Changing a nanobody's interface with a plasmid stabilization protein

A leucine on one of the target's helices lay at the meeting point of a cluster of phenylalanines from the starting binder. The target was a plasmid stabilization system protein from Cyanobacteriota, and the binder was a nanobody. All structures here were predicted, and every change in binding was calculated from them rather than measured.

Target sequence: MSYSVEFTLDATAEIEALTPTIQERILRKVRWLLDNFEQVNHQALSANLSGLFKLRVGDYRVIYSFVITEKRIIIHKVGHRSSIYS

Starting nanobody: QVQLVESGGGLVQAGGSLRLSCAASGFTLSDYTVNWFRRAPGKEREFVAAIFGGSGFPFYTDSVQGRFTISRDHAKNTVSLQMNSLRPEDTAVYYCAAVRRRGGITTPYWGQGTRVTVSA

The two are predicted to dock like this:
């Protein structure tokens, strides 16, 4: 019933580089996104139709996309809001 | 030299169990996030599970949640994937990948894969 998740290697490595406390906060929020996917108002990364969305976790952002027909979410990047868009 | 080697694959009947191991030599796995991916015949590689290097936090794809357990053994420099209640759709080659980000660059190490076949 729930959505499956795919982490890119870059995303898992970016999460690894964060402190353990921040890692856990991010991962719990990703779990929340999966469990609540159909109720969430997904925030597009830009007005240009890139198909990318952002999930806010304090000062951090998780960049994701999804394939609704496959019930699959792809986590592309994780980083601090000040640097992730560069 | 740096190596990451999977082991523990084999043939098992549906409902059975297998324990895969991902062993590192030449580097310390405890500083790395370890991922398990699988590739079924005719399909693209898919994410199965990860155990994160800092927190030790495990994360599983939905289809294996509750059946598979990822764990780390710092003393043996290994990560294991305990696979219970196996189903035919779990048939795949399983790969581990160790990743760490350094200086803005992600460098993955991949194993060669271990084959898991689940018969009906």
């Amino acid at each position: 019933m729930s959505y499956s998740v795919e982490f890119t290697l870059d995303a898992t490595a970016e999460i690894e580089a964060l402190t353990p406390t921040i890692q856990e906060r991010i991962l719990r929020k990703v779990r929340w996104l999966l469990d609540n996917f159909e109720q969430v108002n997904h925030q597009a990364l830009s007005a240009n139709l890139s198909g990318l969305f952002k999930l806010r976790v304090g000062d951090y952002r998780v960049i994701y996309s999804f394939v609704i027909t496959e019930k699959r979410i792809i986590i592309h990047k994780v980083g601090h809001r000040s640097s992730i868009y560069s | 030299q740096v190596q990451l080697v999977e082991s523990g694959g084999g043939l098992v009947q549906a409902g059975g169990s297998l324990r895969l191991s991902c062993a590192a030599s030449g580097f310390t796995l405890s500083d790395y996030t370890v991922n398990w991916f699988r590739r079924a015949p005719g399909k693209e590689r898919e994410f199965v599970a990860a155990i994160f290097g800092g927190s030790g936090f495990p994360f599983y794809t939905d289809s294996v949640q509750g059946r598979f357990t990822i764990s780390r053994d710092h003393a043996k420099n290994t990560v294991s994937l305990q696979m219970n209640s196996l189903r035919p759709e779990d048939t795949a080659v399983y790969y581990c990948a160790a990743v760490r980000r350094r200086g803005g660059i992600t460098t993955p190490y991949w194993g060669q894969g271990t084959r898991v076949t689940v018969s009906a």

Residues are numbered sequentially along each chain, not by an antibody scheme. The leucine was Leu27, and around it sat Phe52, Phe57 and Phe59 of CDR2, the nanobody's second binding loop. CDR1 and CDR3 met the target helix running from Leu9 to Glu16, while framework residue Phe47 lay against a target strand. Each variant was made by mutating the incumbent, the best nanobody so far, and was compared with it.

The first variant combined F57Y and F59D, and predicted binding was greatly reduced. Binder Phe57 had rested on target Glu24, Leu27 and Arg28, while Phe59 had covered a mostly nonpolar target patch of Val5, Phe7, Leu27, Val30, Arg31 and Leu34. The variant could not be placed reliably. Burying a charge is costly, so the aspartate was the likelier cause, though this pair could not prove it.

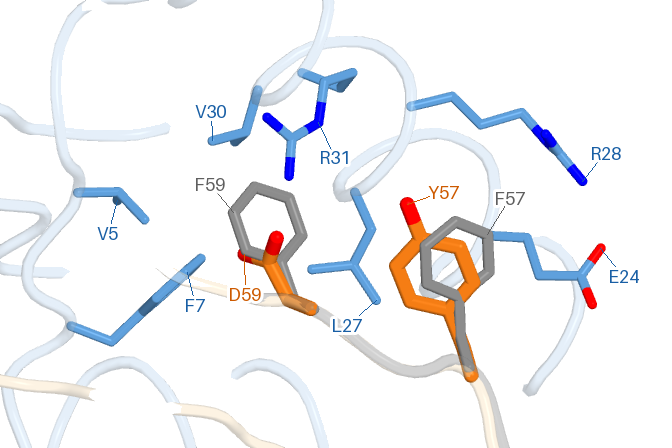
F57Y and F59D laid onto the earlier pose, with old side chains in gray, new ones in orange, and target residues including Phe7, Leu27 and Arg31 in blue. The close-ups each come from a single predicted structure, whose polar contacts are dashed; the text goes by what most predictions agree on, which may be fewer bonds.

F57D with T106R was strongly disfavored by the calculation. One mutation replaced the ring on target Leu27 with a short acid, and the other put a long, charged side chain where CDR3's Thr106 had touched target Ala13. No dependable pose emerged, and either could have been responsible.

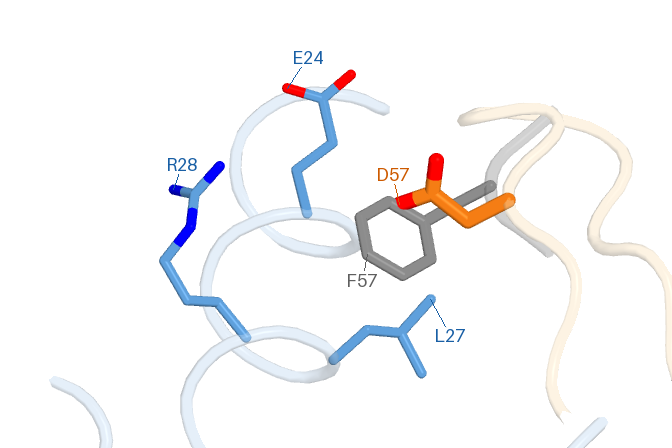
F57D with target Glu24, Leu27 and Arg28.

P58A left predicted binding essentially unchanged. Although this CDR2 position lay between Phe57 and Phe59, neither proline nor alanine kept in contact with the target. The loop apparently did not need proline's rigidity, and the starting design remained the incumbent.

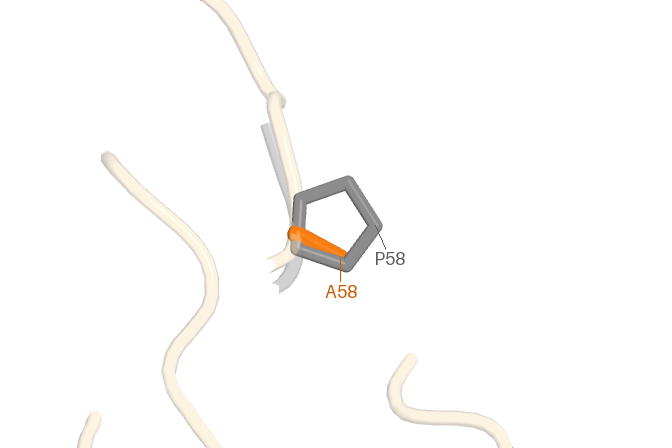
P58A, with no target residue near enough to draw.

With G53S, predicted affinity stayed about the same. The CDR2 glycine had only grazed target Glu16, whereas serine formed a hydrogen bond to it and a backbone hydrogen bond with target Gln23. Polar groups give up bonds to water when they pair, which may explain the lack of benefit. The variant was not kept.

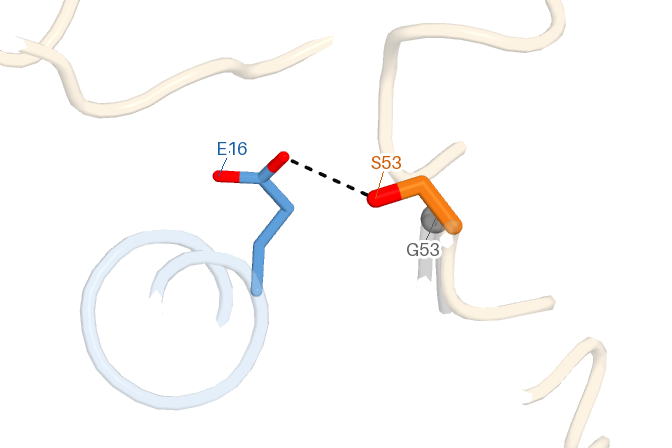
G53S beside target Glu16.

Pairing F59E with R101N was predicted to be very harmful. Glutamate replaced the ring on the nonpolar patch, and asparagine replaced a CDR3 arginine that had lain against target Ala13 and Glu14. No trustworthy complex resulted. A second acid at binder position 59 suggested that the patch rejected negative charge, but again another mutation came with it.

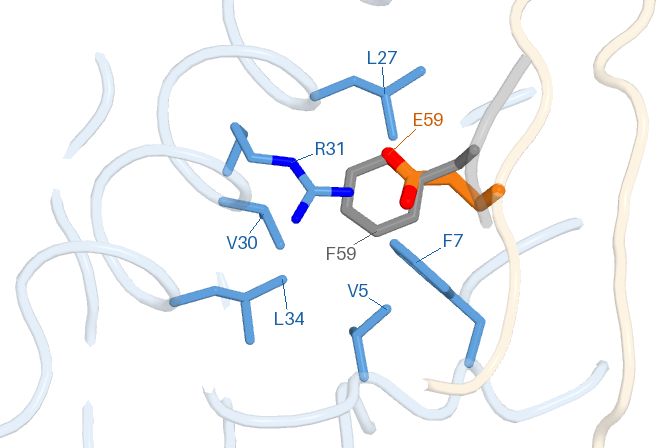
F59E among target Val5, Phe7, Leu27, Val30, Arg31 and Leu34.

Under F52N and F57R, the modelled interface deteriorated severely. Binder Phe52 had touched target Thr12, Ile15 and Leu27, so both mutations exchanged a ring beside that leucine for a polar side chain. The nanobody's position became uncertain, plausibly because so much nonpolar contact went at once.

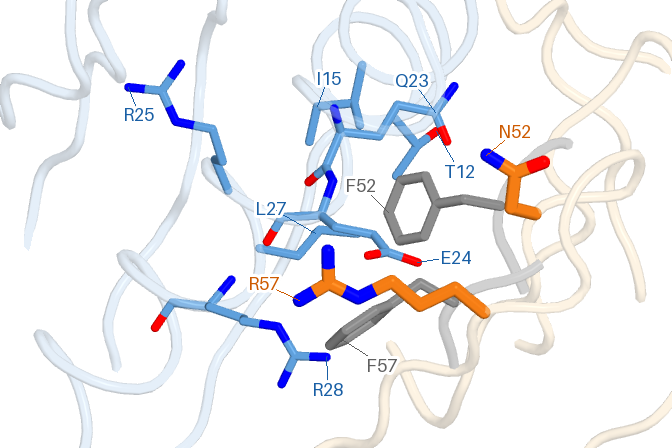
F52N and F57R laid onto the earlier pose, near target residues including Ile15, Glu24, Leu27 and Arg28.

I105T, in CDR3, was predicted to be harmless but no help. Neither side chain had a lasting contact with the target. A backbone hydrogen bond between binder Phe47 and target Glu6 disappeared without evident cost, and the incumbent stood.

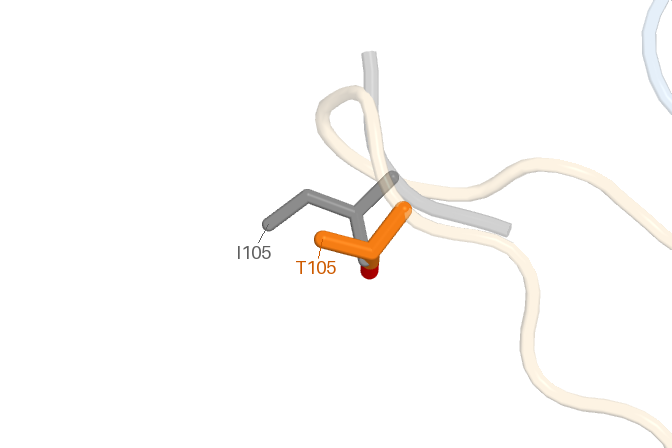
I105T, with no target residue within drawing distance.

T33K together with S55Y gave far lower predicted affinity. CDR1's Thr33 had leaned on target Glu16, and CDR2's Ser55 had sat against target Pro20 and hydrogen-bonded to Gln23. Lysine near a glutamate might look attractive, but both replacements were much larger and may not have fitted. Without a credible pose, that remained a guess.

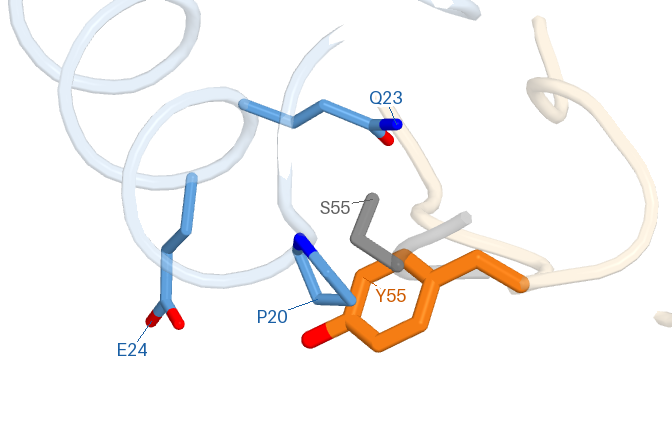
S55Y with target Pro20, Gln23 and Glu24.

The next variant combined T33V and G53S, and predicted binding was greatly improved. Valine resembles threonine in shape but has a methyl in place of the hydroxyl. It kept the contact with target Glu16 and also reached Thr12. Binder Ser53 hydrogen-bonded to Glu16, and Phe52 now touched that glutamate too. Since G53S alone had made little difference, the gain seemed to require valine, by itself or in cooperation with the serine. Both mutations were carried forward.

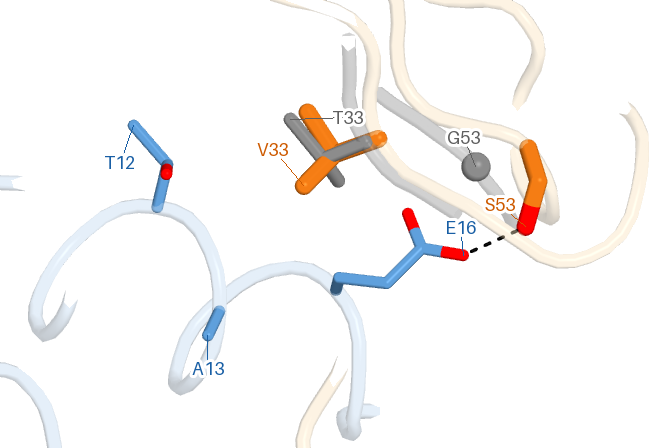
T33V and G53S with target Thr12, Ala13 and Glu16.

F52Y was favored by the calculation. The ring retained target Ile15, Glu16 and Leu27 but exchanged Thr12 for Gln23, and tyrosine's hydroxyl may have suited this border between nonpolar and polar surface. Elsewhere, framework Asp62 gained packing against target Tyr3 and a hydrogen bond to its backbone. Binder Val99 met target Thr12 as Val33 and Asn35 drew away from it, and binder Phe37 left target Leu9. The benefit may therefore have involved a small resettling of the nanobody. Tyr52 joined Val33 and Ser53 in the incumbent.

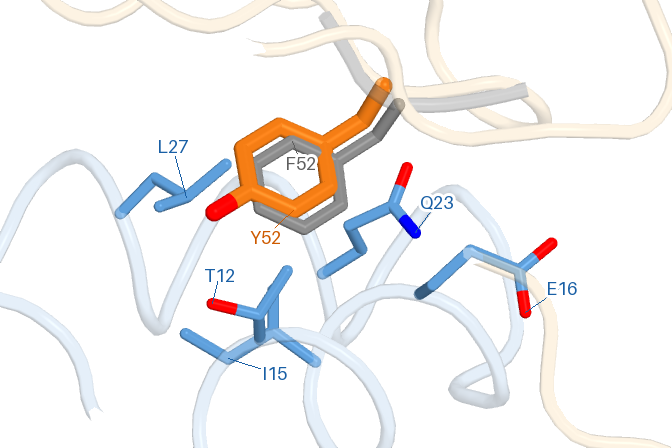
F52Y among target Thr12, Ile15, Glu16, Gln23 and Leu27.

N35S with Y52Q sharply reduced predicted binding. In CDR1, asparagine and serine alike only brushed target Thr12. Binder Gln52 still reached target Gln23 and Leu27 but lost Ile15 and Glu16, which pointed to the missing ring as the probable cause. New contacts elsewhere, including a hydrogen bond from binder Thr106 to target Asp10, did not compensate.

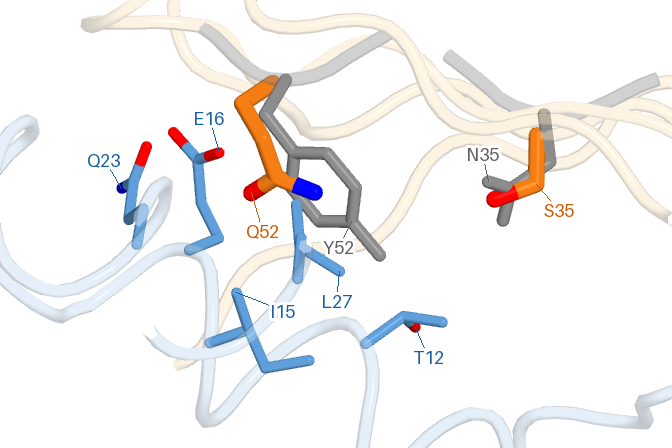
N35S and Y52Q with target Thr12, Ile15, Glu16, Gln23 and Leu27.

F57D, now alone, was predicted to be highly damaging. Phenylalanine had lain across target Glu24, Leu27 and Arg28, and with aspartate no reliable arrangement was found. Even charged side chains have nonpolar stems on which a ring can rest. Aspartate probably lost that packing while bringing a like charge toward Glu24.

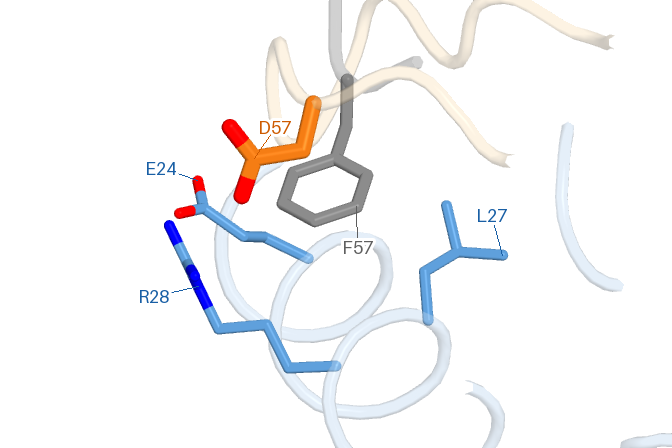
F57D laid onto the earlier pose, beside target Glu24, Leu27 and Arg28.

After F57Y and R101K, predicted affinity was much as before. Binder Tyr57 kept the same target neighbors as phenylalanine, suggesting that either ring would serve. Binder Lys101 still touched target Ala13 but lacked the arginine's salt bridge to Glu14. That bridge seemed dispensable, unless the two mutations offset each other. Neither was adopted.

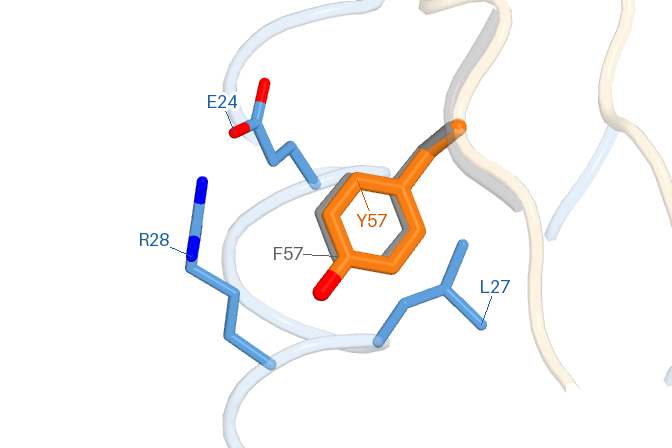
F57Y against target Glu24, Leu27 and Arg28.

The reversion V33T lowered predicted affinity. Both residues touched target Glu16, but with threonine, binder Tyr52 lost its contact with that glutamate and Arg101 lost its salt bridge to target Glu14. This single mutation showed that valine contributed, perhaps because a fully nonpolar side chain sat better against the glutamate's stem.

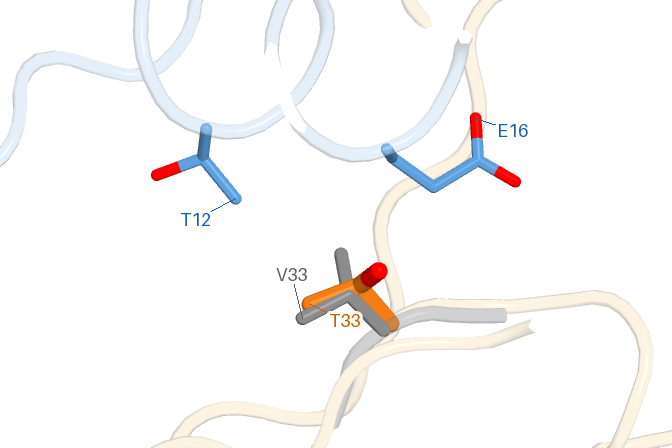
V33T near target Thr12 and Glu16.

Y52F with T106L was disfavored by the calculation. The ring returned from target Gln23 to Thr12, and binder Asp62 lost its hold on target Tyr3 and its salt bridge to Arg31. In CDR3, Thr106 had nestled against target Leu9 and Ala13, whereas the larger leucine only skimmed them and Asp10. Losing the tyrosine could have been enough, so the leucine's share was unclear.

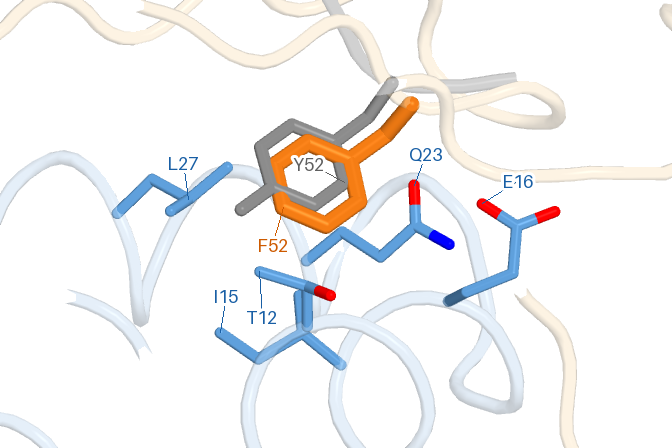
Y52F with target Thr12, Ile15, Glu16, Gln23 and Leu27.

S53F made the modelled interface deteriorate markedly. The serine's hydrogen bond to target Glu16 vanished, and phenylalanine found no consistent partner. Because glycine had earlier done about as well as serine, the lost bond was probably not the whole explanation. The loop may have had trouble accommodating a bulky ring.

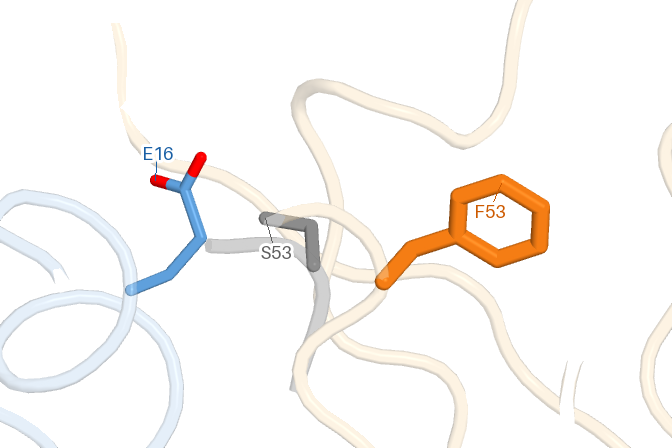
S53F beside target Glu16.

With V33K and G54Y, predicted binding fell steeply. Lysine replaced the valine against target Glu16, and tyrosine replaced a CDR2 glycine that had just reached target Pro20. The variant had no convincing placement. Glycine permits backbone turns that other residues resist, so either mutation could have been at fault. As before, lysine at position 33 came with a bulky companion and could not be judged alone.

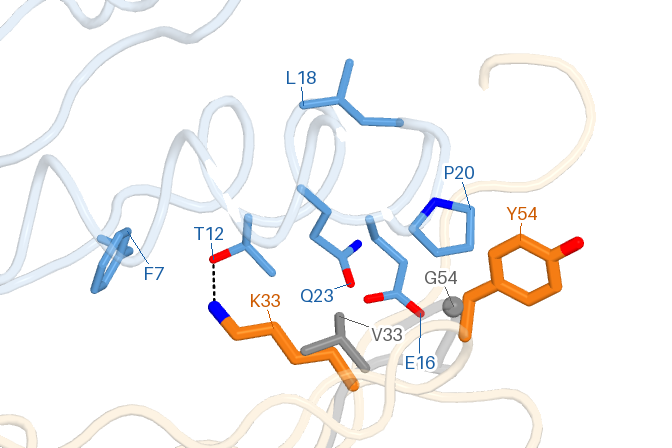
V33K and G54Y with target residues including Thr12, Glu16, Pro20 and Gln23.

D31E plus S55D was predicted to be harmful. Either acid at CDR1 position 31 made only glancing contact with target Glu16. Binder Asp55, however, gave up the serine's packing on target Pro20 and its hydrogen bonds to Gln23, making it the more plausible cause. Binder Asp62 also parted from target Tyr3.

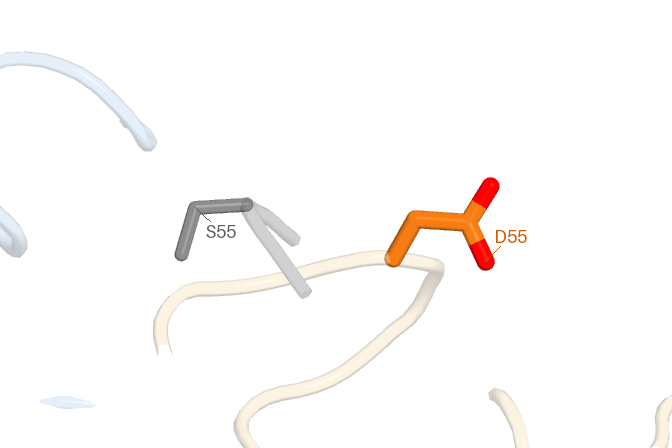
S55D, with the old binder laid onto the new pose and no target residue close enough to draw.

Combining D31T and Y52F gave lower predicted affinity. Binder position 31 remained on the fringe of target Glu16. Phe52 again traded target Gln23 for Thr12, and binder Asp62 again lost its links to target Tyr3 and Arg31. The recurring pattern supported a preference for tyrosine at position 52.

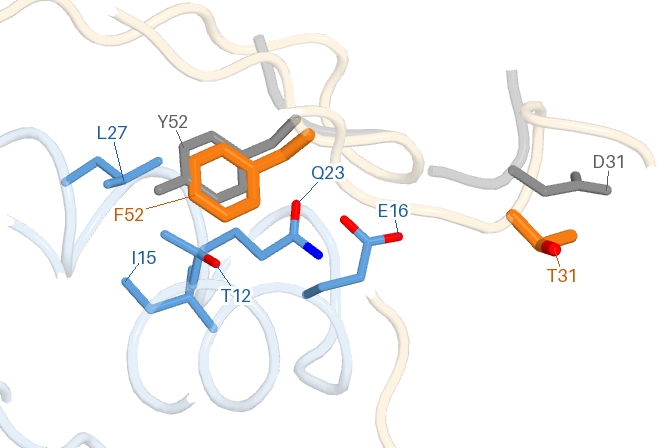
D31T and Y52F with target Thr12, Ile15, Glu16, Gln23 and Leu27.

The best design overall carried T33V, F52Y and G53S. Its predicted binding was greatly improved over the start, and its interface was modelled with confidence.

Final nanobody: QVQLVESGGGLVQAGGSLRLSCAASGFTLSDYVVNWFRRAPGKEREFVAAIYSGSGFPFYTDSVQGRFTISRDHAKNTVSLQMNSLRPEDTAVYYCAAVRRRGGITTPYWGQGTRVTVSA

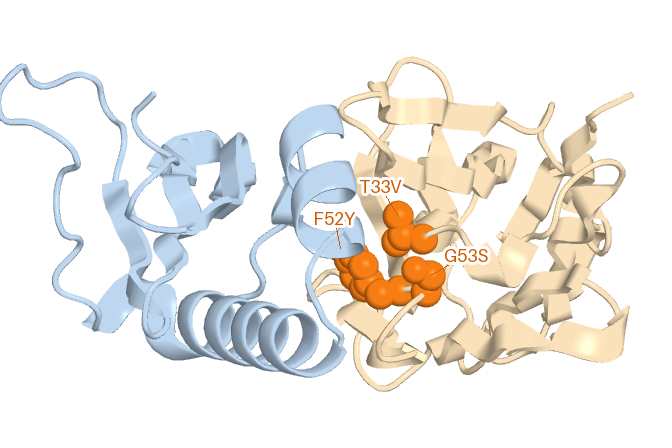
The whole final complex, with the target in pale blue, the binder in pale orange and the side chains that differ from the start as orange spheres.

Against this target, the predictions favored aromatic rings at binder positions 52, 57 and 59, gathered around target Leu27. Tyrosine was preferred at 52, either phenylalanine or tyrosine appeared acceptable at 57, and phenylalanine covered the nonpolar patch at 59. Around these rings they favored compact side chains, with Val33 and Ser53 beside target Glu16 and Ser55 bonded to target Gln23. Binder Phe47, Tyr60, Asp62, Gln65 and Val99 supplied further contacts but were never varied, while positions 58 and 105 tolerated the mutations tried.

The clearest things to avoid, by the calculation, were aspartate at 57 and a bulky ring at 53. Variants with an acid at 55 or 59, an amide at 52 or lysine at 33 were also disfavored, although each of those carried a second mutation.